# Side-chain swaps in a nanobody against nicotinate ribosyltransferase

Target, nicotinate ribosyltransferase: MSDQVFIGHDYFNAWYVDGALKESAKPDYLNIETLMTVFPDADVYWMDDDMYDELLNGDDYPVDLRDVPLDRMRKIQ

Starting nanobody, numbered sequentially along its chain: QVQLQESGGGLVQAGGSLRLSCAASGSIVSTNIVTWYRQAPGKQREWVATMLPTGATGYASSVEGRFTLSRDNAKNTVYLQMNSLKPEDTAVYYCNLHEDLRNYWGQGTQVTVSS

In silico complex, binder last:
């Protein structure tokens, strides 16, 4: 299976494939709960509000997954 | 009742092309997640490509650059254009549509790539 990673938050979620950002969108357009059902083997992480503000500070998700500190996030799948 | 009908499979020589179709009824492809999987004999089913409702697409590394998803909303159909086919692409290809908490599968279409 390809390496799929999803990042969830209340404002914007992200979809990475092989370490590259494929989409970021509001939960209505990119729903994490739905994606966990579709891809039960994908890694899914969650950012709280403090981490979201610290990491993104109103900017877009990084295009490269290596710039996302996954080890500081809660893994929910 | 949601139904998916796959078509477009067949026998093709290496380097050739095929276009698979996944026509849906009872649900709308543009508002749901549509995914192609494939399964070769004796292997686990593997993810091939996904189209999100936003139109964003993602592909498995083994097919990136060779396969392209598209959709025709008027025909409620998702297409998988497969170019530069290799013998290792030989498999049954399955379309999956995920609506809310339910997922629906097509019957599968056989793709055979001869060397």
């Amino acid at each position: 299976m390809s390496d799929q990673v999803f990042i969830g938050h209340d404002y914007f979620n992200a979809w990475y494939v092989d370490g590259a950002l494929k989409e970021s969108a509001k939960p209505d357009y990119l729903n994490i709960e739905t994606l966990m059902t579709v891809f039960p083997d994908a890694d899914v992480y969650w950012m709280d509000d403090d981490m979201y503000d610290e990491l993104l500070n109103g900017d877009d998700y990084p295009v490269d997954l290596r710039d996302v500190p996954l080890d500081r996030m809660r893994k929910i799948q | 009742q949601v139904q998916l009908q796959e078509s477009g499979g067949g026998l093709v020589q290496a380097g050739g092309s095929l276009r698979l179709s996944c026509a849906a009824s009872g649900s709308i492809v543009s508002t749901n997640i549509v995914t192609w999987y494939r399964q070769a004999p004796g292997k686990q089913r593997e993810w091939v490509a996904t189209m999100l409702p936003t139109g964003a697409t993602g592909y498995a590394s083994s097919v990136e650059g060779r396969f392209t998803l598209s959709r025709d909303n008027a025909k409620n159909t998702v297409y998988l254009q497969m170019n530069s086919l290799k013998p290792e692409d030989t498999a049954v290809y399955y379309c999956n549509l995920h609506e809310d908490l339910r997922n629906y599968w097509g019957q599968g279409t056989q793709v055979t790539v001869s060397s």

All structures and effects on binding were computed rather than measured.

## L52G

With L52G in place, predicted binding fell. In the starting binder, L52 of the CDR2 loop lay against target W15, E23 and L30. The mutant could not be placed reliably, perhaps because glycine left that largely hydrophobic patch uncovered. The starting design remained the current lead.

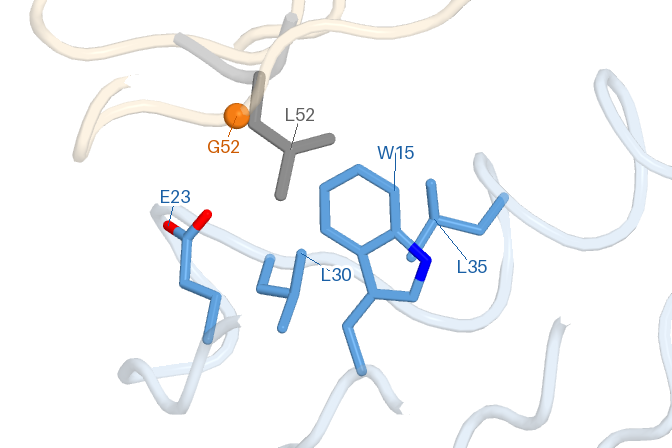
L52G is shown with the old side chain gray, the new residue orange, and target W15, E23, L30 and L35 blue. Throughout, dashed lines are the polar contacts of just the one model drawn; a bond that most other predictions lack is treated as absent in the text.

## T50W, G58W and L101K

What T50W, G58W and L101K produced was much weaker predicted binding. In CDR2, T50 had rested on target W15 and F39 and G58 had grazed W15, while L101 in CDR3 had just reached target T37. No dependable binding arrangement emerged, possibly because two tryptophans overcrowded the surface.

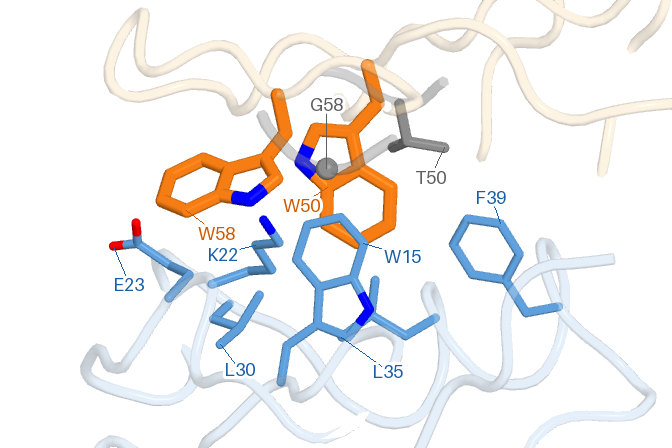
T50W and G58W are shown with target W15, K22, E23, L30, L35 and F39.

## L52V, L101G and N103H

Bearing L52V, L101G and N103H, the binder was predicted to bind far more strongly. Valine kept the hydrophobic contacts with target W15 and L30 but no longer pressed against charged E23. In CDR3, G101 gave up a marginal contact with target T37, and H103 reached target V38, whereas asparagine had lacked a steady partner. Any of these changes could have helped, and all three swaps passed into the current lead.

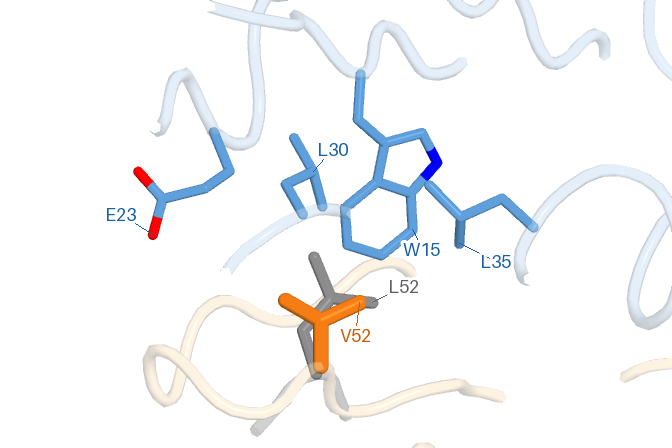
L52V is shown among target W15, E23, L30 and L35.

## V52Y and T54H

V52Y and T54H rendered the modelled binder far less potent than the current lead. In CDR2, T54 had hydrogen-bonded to target E23 and lain against E23 and Y29, near where V52 met target W15 and L30. The mutant had no trustworthy placement, suggesting that rings fitted poorly where compact side chains had been.

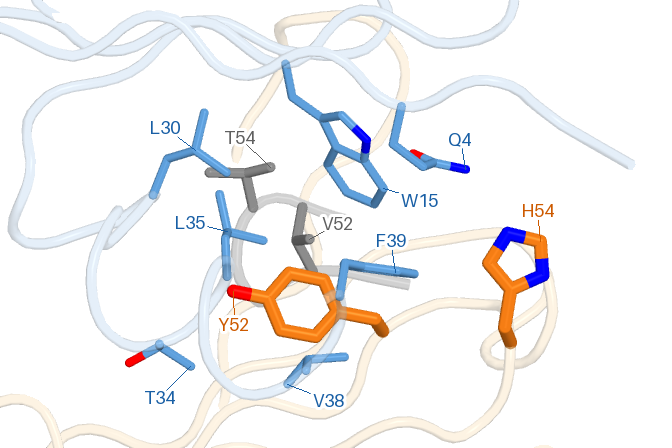
V52Y and T54H appear with target residues including W15, L30, L35 and F39.

## P53Q

Introduced into CDR2, P53Q gave a predicted affinity that was roughly conserved. Glutamine, like proline, only brushed target Y29, so its amide apparently found nothing useful to bond with. Binder I33 in CDR1 lost contact with target L35 at no evident cost. The swap was not kept.

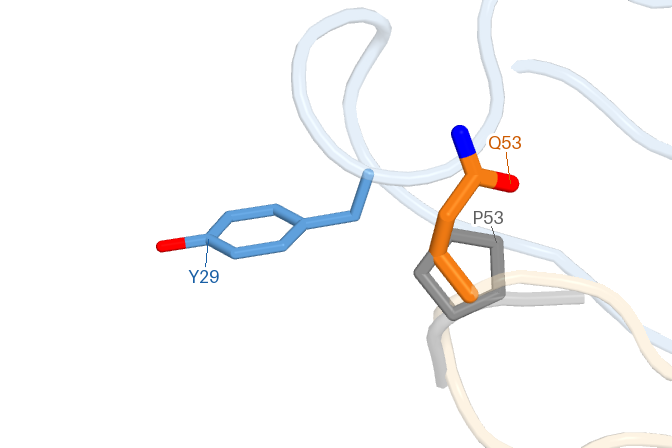
P53Q is shown beside target Y29.

## T54S

Relative to the current lead, T54S made the predicted interaction much weaker. Threonine had bonded to target E23 and leaned on E23 and Y29. Serine retained a hydroxyl, yet no reliable complex was obtained. Threonine's extra methyl may have supplied packing or helped orient the hydroxyl toward the carboxylate.

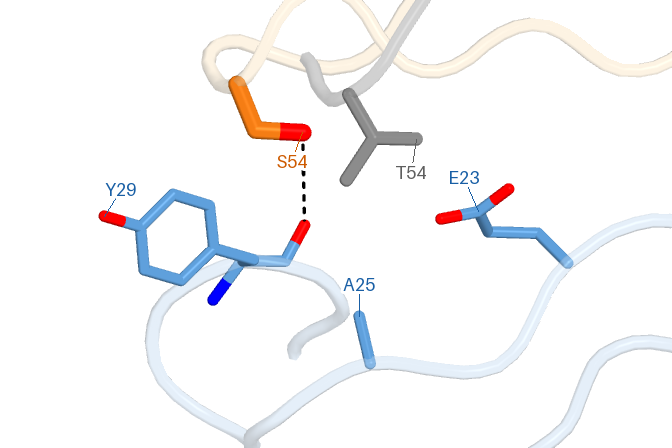
T54S is shown with target E23, A25 and Y29.

## H98L

With H98L in place in CDR3, predicted binding stayed about level. Histidine had touched target V38, whereas leucine met T34. Binder H103 gained packing and a hydrogen bond with target T37, but binder I33 lost target V38. Gains and losses may have cancelled, and the swap was left behind.

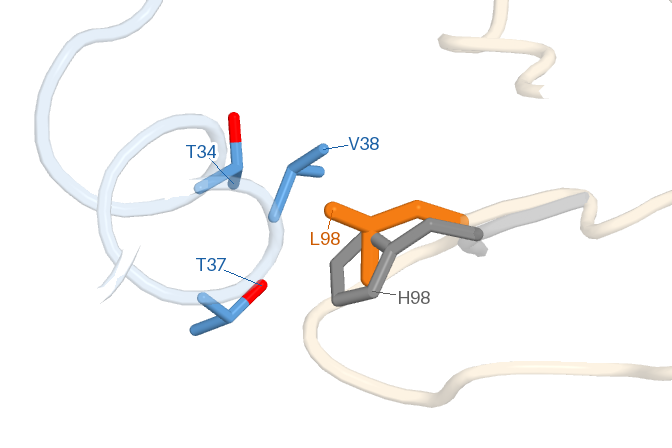
H98L appears with target T34, T37 and V38.

## P53V

What P53V produced was tighter predicted binding, and it joined the current lead. The contacts did not explain the gain: valine skimmed target Y29 just as proline had, and binder I33 lost target L35, as it had with the neutral glutamine swap. A β-branched residue may have suited the shape of CDR2.

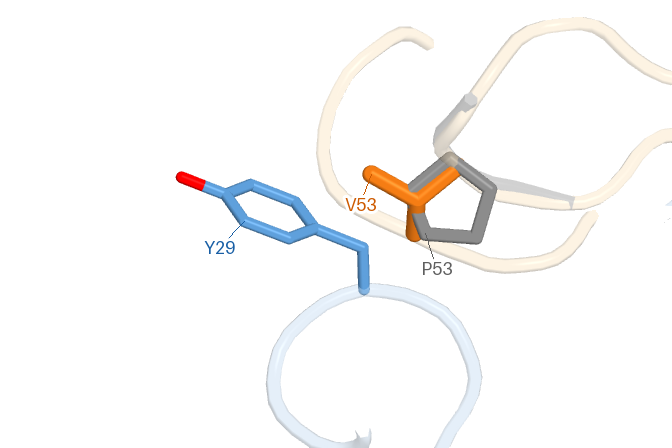
P53V is shown beside target Y29.

## I33V and H103N

Bearing I33V and H103N, the binder was predicted to bind with about the same strength. Both old side chains had rested on target V38. The shorter V33 only grazed T34 and V38, and N103 had no steady partner. A new contact between binder H98 and target T34 perhaps compensated. The pair was not kept.

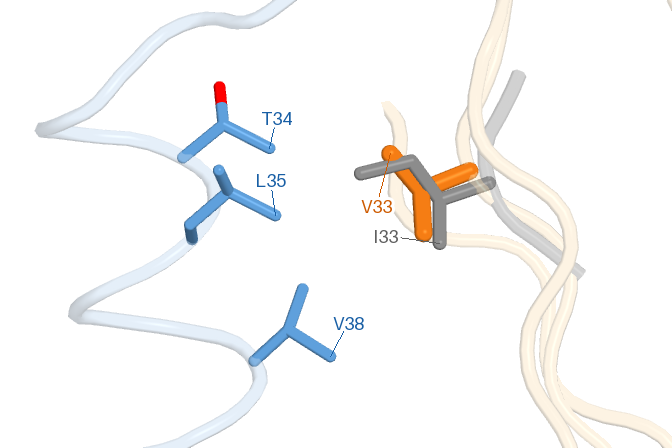
I33V appears with target T34, L35 and V38.

## I33V and H98I

I33V and H98I rendered the modelled binder more potent, and this mutant became the current lead. Position 33 moved from target V38 to L35, while position 98 exchanged target T37 for T34 and kept V38. Binder V52 also reached L35, and binder H103 gained packing and a hydrogen bond with T37, although binder T50 lost target F39. The two aliphatic side chains seemed to suit the nonpolar face of this target helix, but neither swap was tested alone.

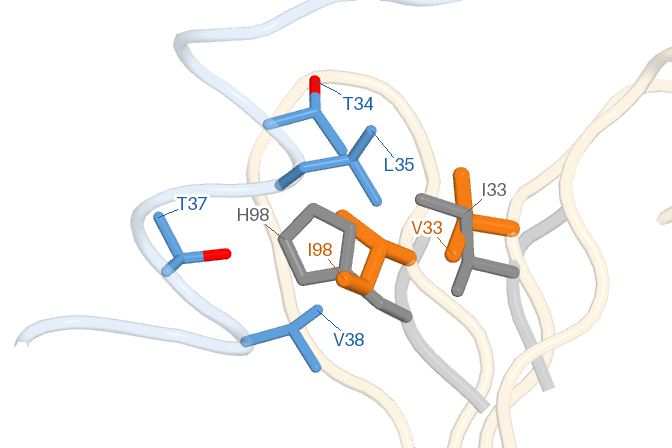
H98I and I33V are shown with target T34, L35, T37 and V38.

## I98F

Introduced into the binder, I98F compromised the predicted affinity. Phenylalanine added target T37 to the T34 and V38 contacts, and binder T50 and T54 reached target F39 and Y29, respectively. However, binder V33 and V52 both lost target L35, and binder H103 lost its hydrogen bond to T37. The ring probably made room for itself at the expense of more useful contacts.

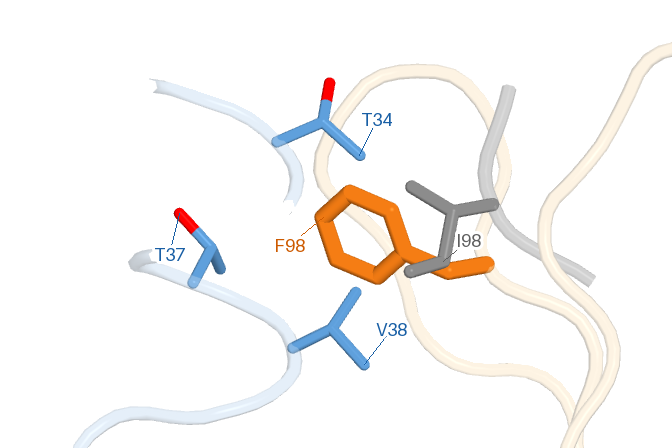
I98F is shown with target T34, T37 and V38.

## V52I and T54L

Relative to the current lead, V52I and T54L made the computed interaction far weaker. I52 kept target L35 but lost W15 and L30. L54, lacking a hydroxyl, lost the bond to target E23 and merely brushed Y29. The binder sat differently, with its A56 leaving E23, its S61 losing a backbone hydrogen bond to target S2, and its V33 shifting from L35 to target T34 and V38. CDR2 appeared to have lost its anchorage.

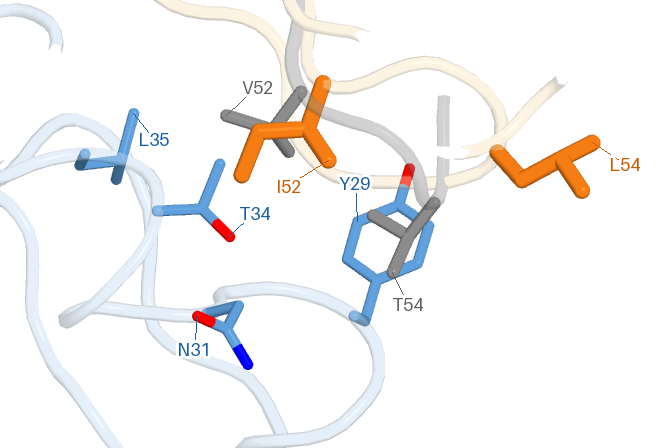
V52I and T54L appear with target Y29, N31, T34 and L35, with the old binder laid onto the new pose.

## V52L, V53P and G58A

With V52L, V53P and G58A in place, predicted binding fell sharply. Leucine kept valine's partners and again pressed on target E23, a plausible mismatch of hydrocarbon and charge. Proline still skimmed target Y29 but undid an earlier gain. A58 lay more firmly on target W15 than glycine had, while binder framework residue W47 lost target Q4.

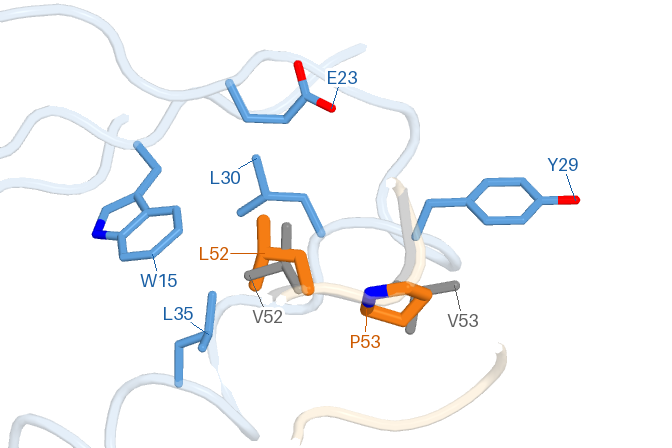
V52L and V53P are shown with target W15, E23, Y29, L30 and L35.

## V52L, V53P and I98H

What V52L, V53P and I98H produced was far weaker predicted binding, with no dependable placement. All three restored starting residues. V52 had covered target W15, L30 and L35, V53 had grazed Y29, and I98 had met T34 and V38, so the reversions may have disturbed CDR2 and CDR3 at once.

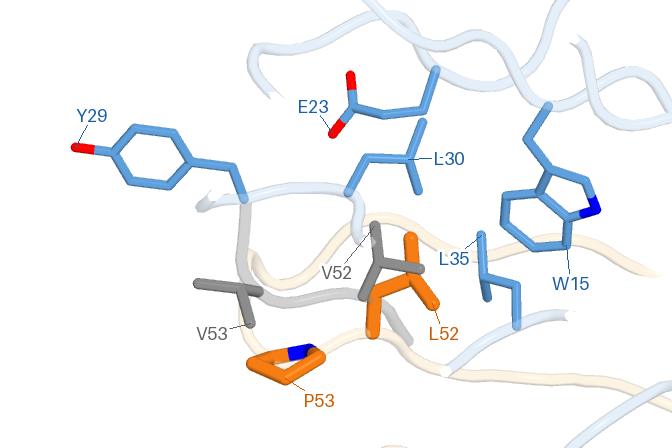
V52L and V53P appear among target W15, E23, Y29, L30 and L35.

## G58A and Y59M

Bearing G58A and Y59M in CDR2, the binder was predicted to bind less strongly. Alanine again settled against target W15. M59 made a backbone hydrogen bond to target S2, where tyrosine had only brushed S2 and V17. Yet binder W47 lost target S2 and Q4, and binder T50 lost W15. The added methyl at 58 might have acted as a wedge, though methionine could also have contributed.

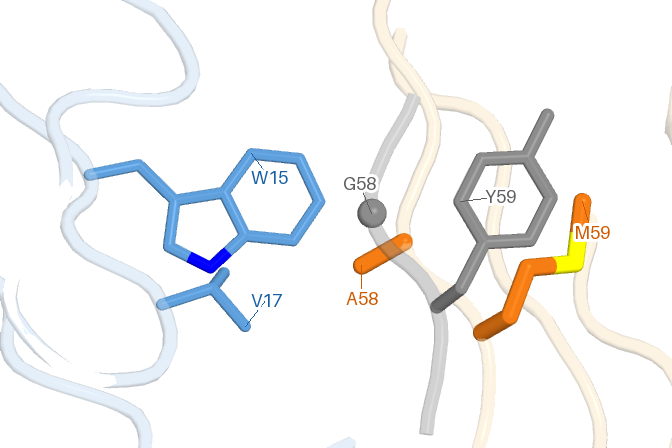
G58A and Y59M are shown with target W15 and V17.

## V53R, T54S and G58A

V53R, T54S and G58A rendered the modelled binder less potent. R53 and S54 both lay against target Y29, and S54 formed a backbone-to-backbone hydrogen bond with it while retaining the bond to target E23. Serine could therefore reach E23 in this setting. A58 met target W15, but binder W47 again lost target S2 and Q4, and binder framework residue E64 lost its salt bridge to target K22. These losses may have outweighed the gains.

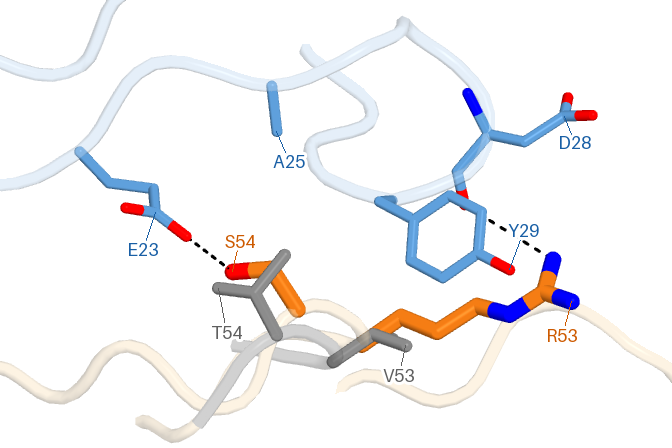
T54S and V53R appear with target E23, A25, D28 and Y29.

## T50F, T54R and T57D

Introduced together into CDR2, T50F, T54R and T57D severely compromised the predicted affinity. T50 had rested on target W15, T54 had bonded to E23, and T57 had lightly touched W15 and K22. Although the new charges were opposite to those of E23 and K22, no reliable complex emerged. Phenylalanine and arginine may simply have been too large.

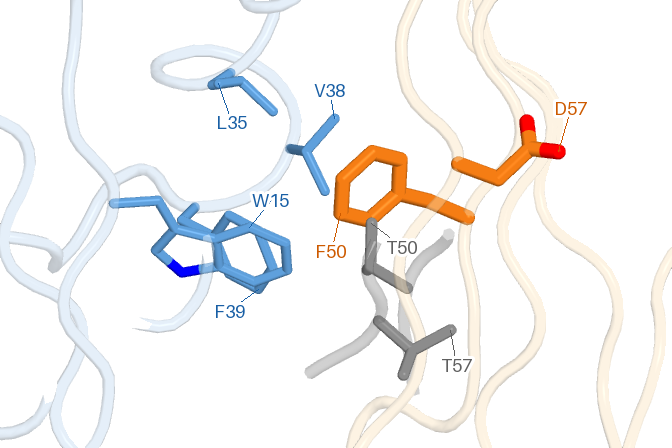
T50F and T57D are shown with target W15, L35, V38 and F39.

## R102V

Relative to the current lead, R102V made the predicted interaction neither appreciably stronger nor weaker. Neither side chain at this CDR3 position held a steady target contact, which was probably why removing the charge mattered little. The swap was not kept.

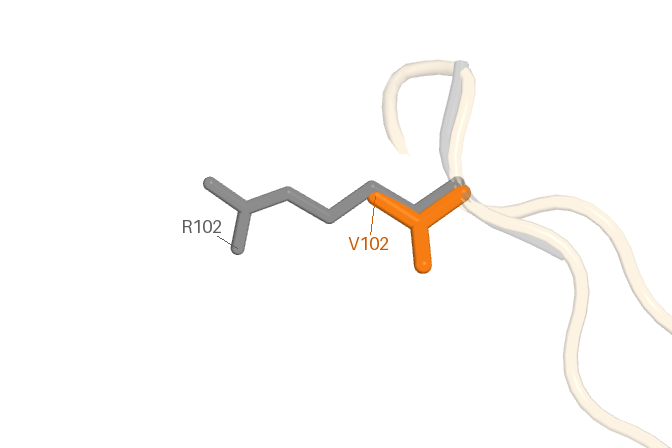
R102V is shown with no target residue close enough to draw.

## V33T, T50Y and T57Q

With V33T, T50Y and T57Q in place, predicted binding fell steeply. V33 had rested on target L35 and T50 on W15, with T57 at the edge of W15 and K22. The mutant could not be positioned with confidence. A hydroxyl beside nonpolar L35, or another bulky ring at binder position 50, could have been responsible.

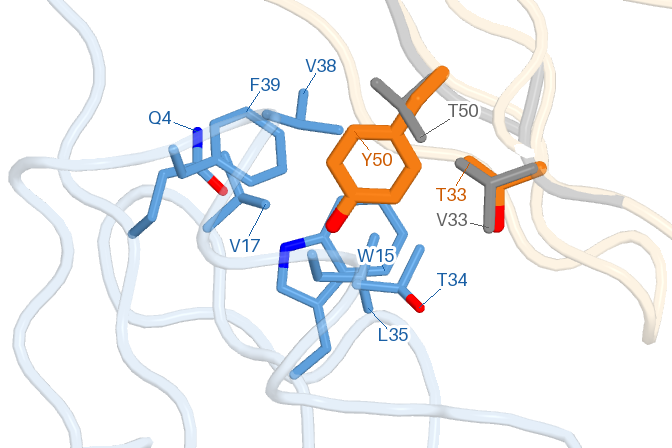
T50Y and V33T appear with target residues including W15, L35, V38 and F39, with the mutant laid onto the earlier design's pose.

## The final design

The best design overall carried I33V, L52V, P53V, H98I, L101G and N103H. It had a confidently modelled interface and was predicted to bind far better than the starting nanobody.

Final sequence: QVQLQESGGGLVQAGGSLRLSCAASGSIVSTNVVTWYRQAPGKQREWVATMVVTGATGYASSVEGRFTLSRDNAKNTVYLQMNSLKPEDTAVYYCNLIEDGRHYWGQGTQVTVSS

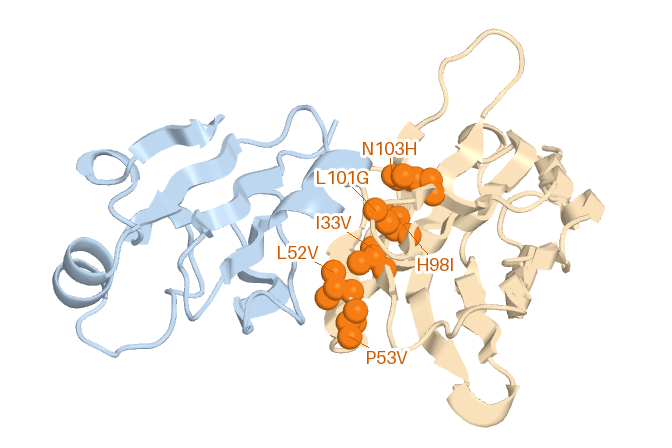
The whole final complex is shown with the target pale blue, the binder pale orange, and side chains that differ from the start as orange spheres.

## What this target wanted from a binder

The predictions favored compact, branched hydrophobic side chains on the binder: V52 against target W15, L30 and L35, V33 against L35, and I98 against T34 and V38. Valine was also preferred at 53, despite little direct contact. Binder T50 lay on target W15, A56 on E23, and the large W47 on S2, Q4 and F39.

The favored polar contacts were hydrogen bonds from binder T54 to target E23 and from H103 to target T37, a backbone bond between S61 and target S2, and a salt bridge from E64 to target K22. At 54, even serine was a poor substitute for threonine.

The predictions disfavored glycine at binder position 52 and phenylalanine at 98. Aromatics at 50, residues larger than valine at 52, bulky residues at 54 and replacements of G58 also fared badly, though these were tested only alongside other swaps. Overall, the predictions favored side chains that fitted without displacing their neighbours' contacts over larger ones that merely touched more of the target.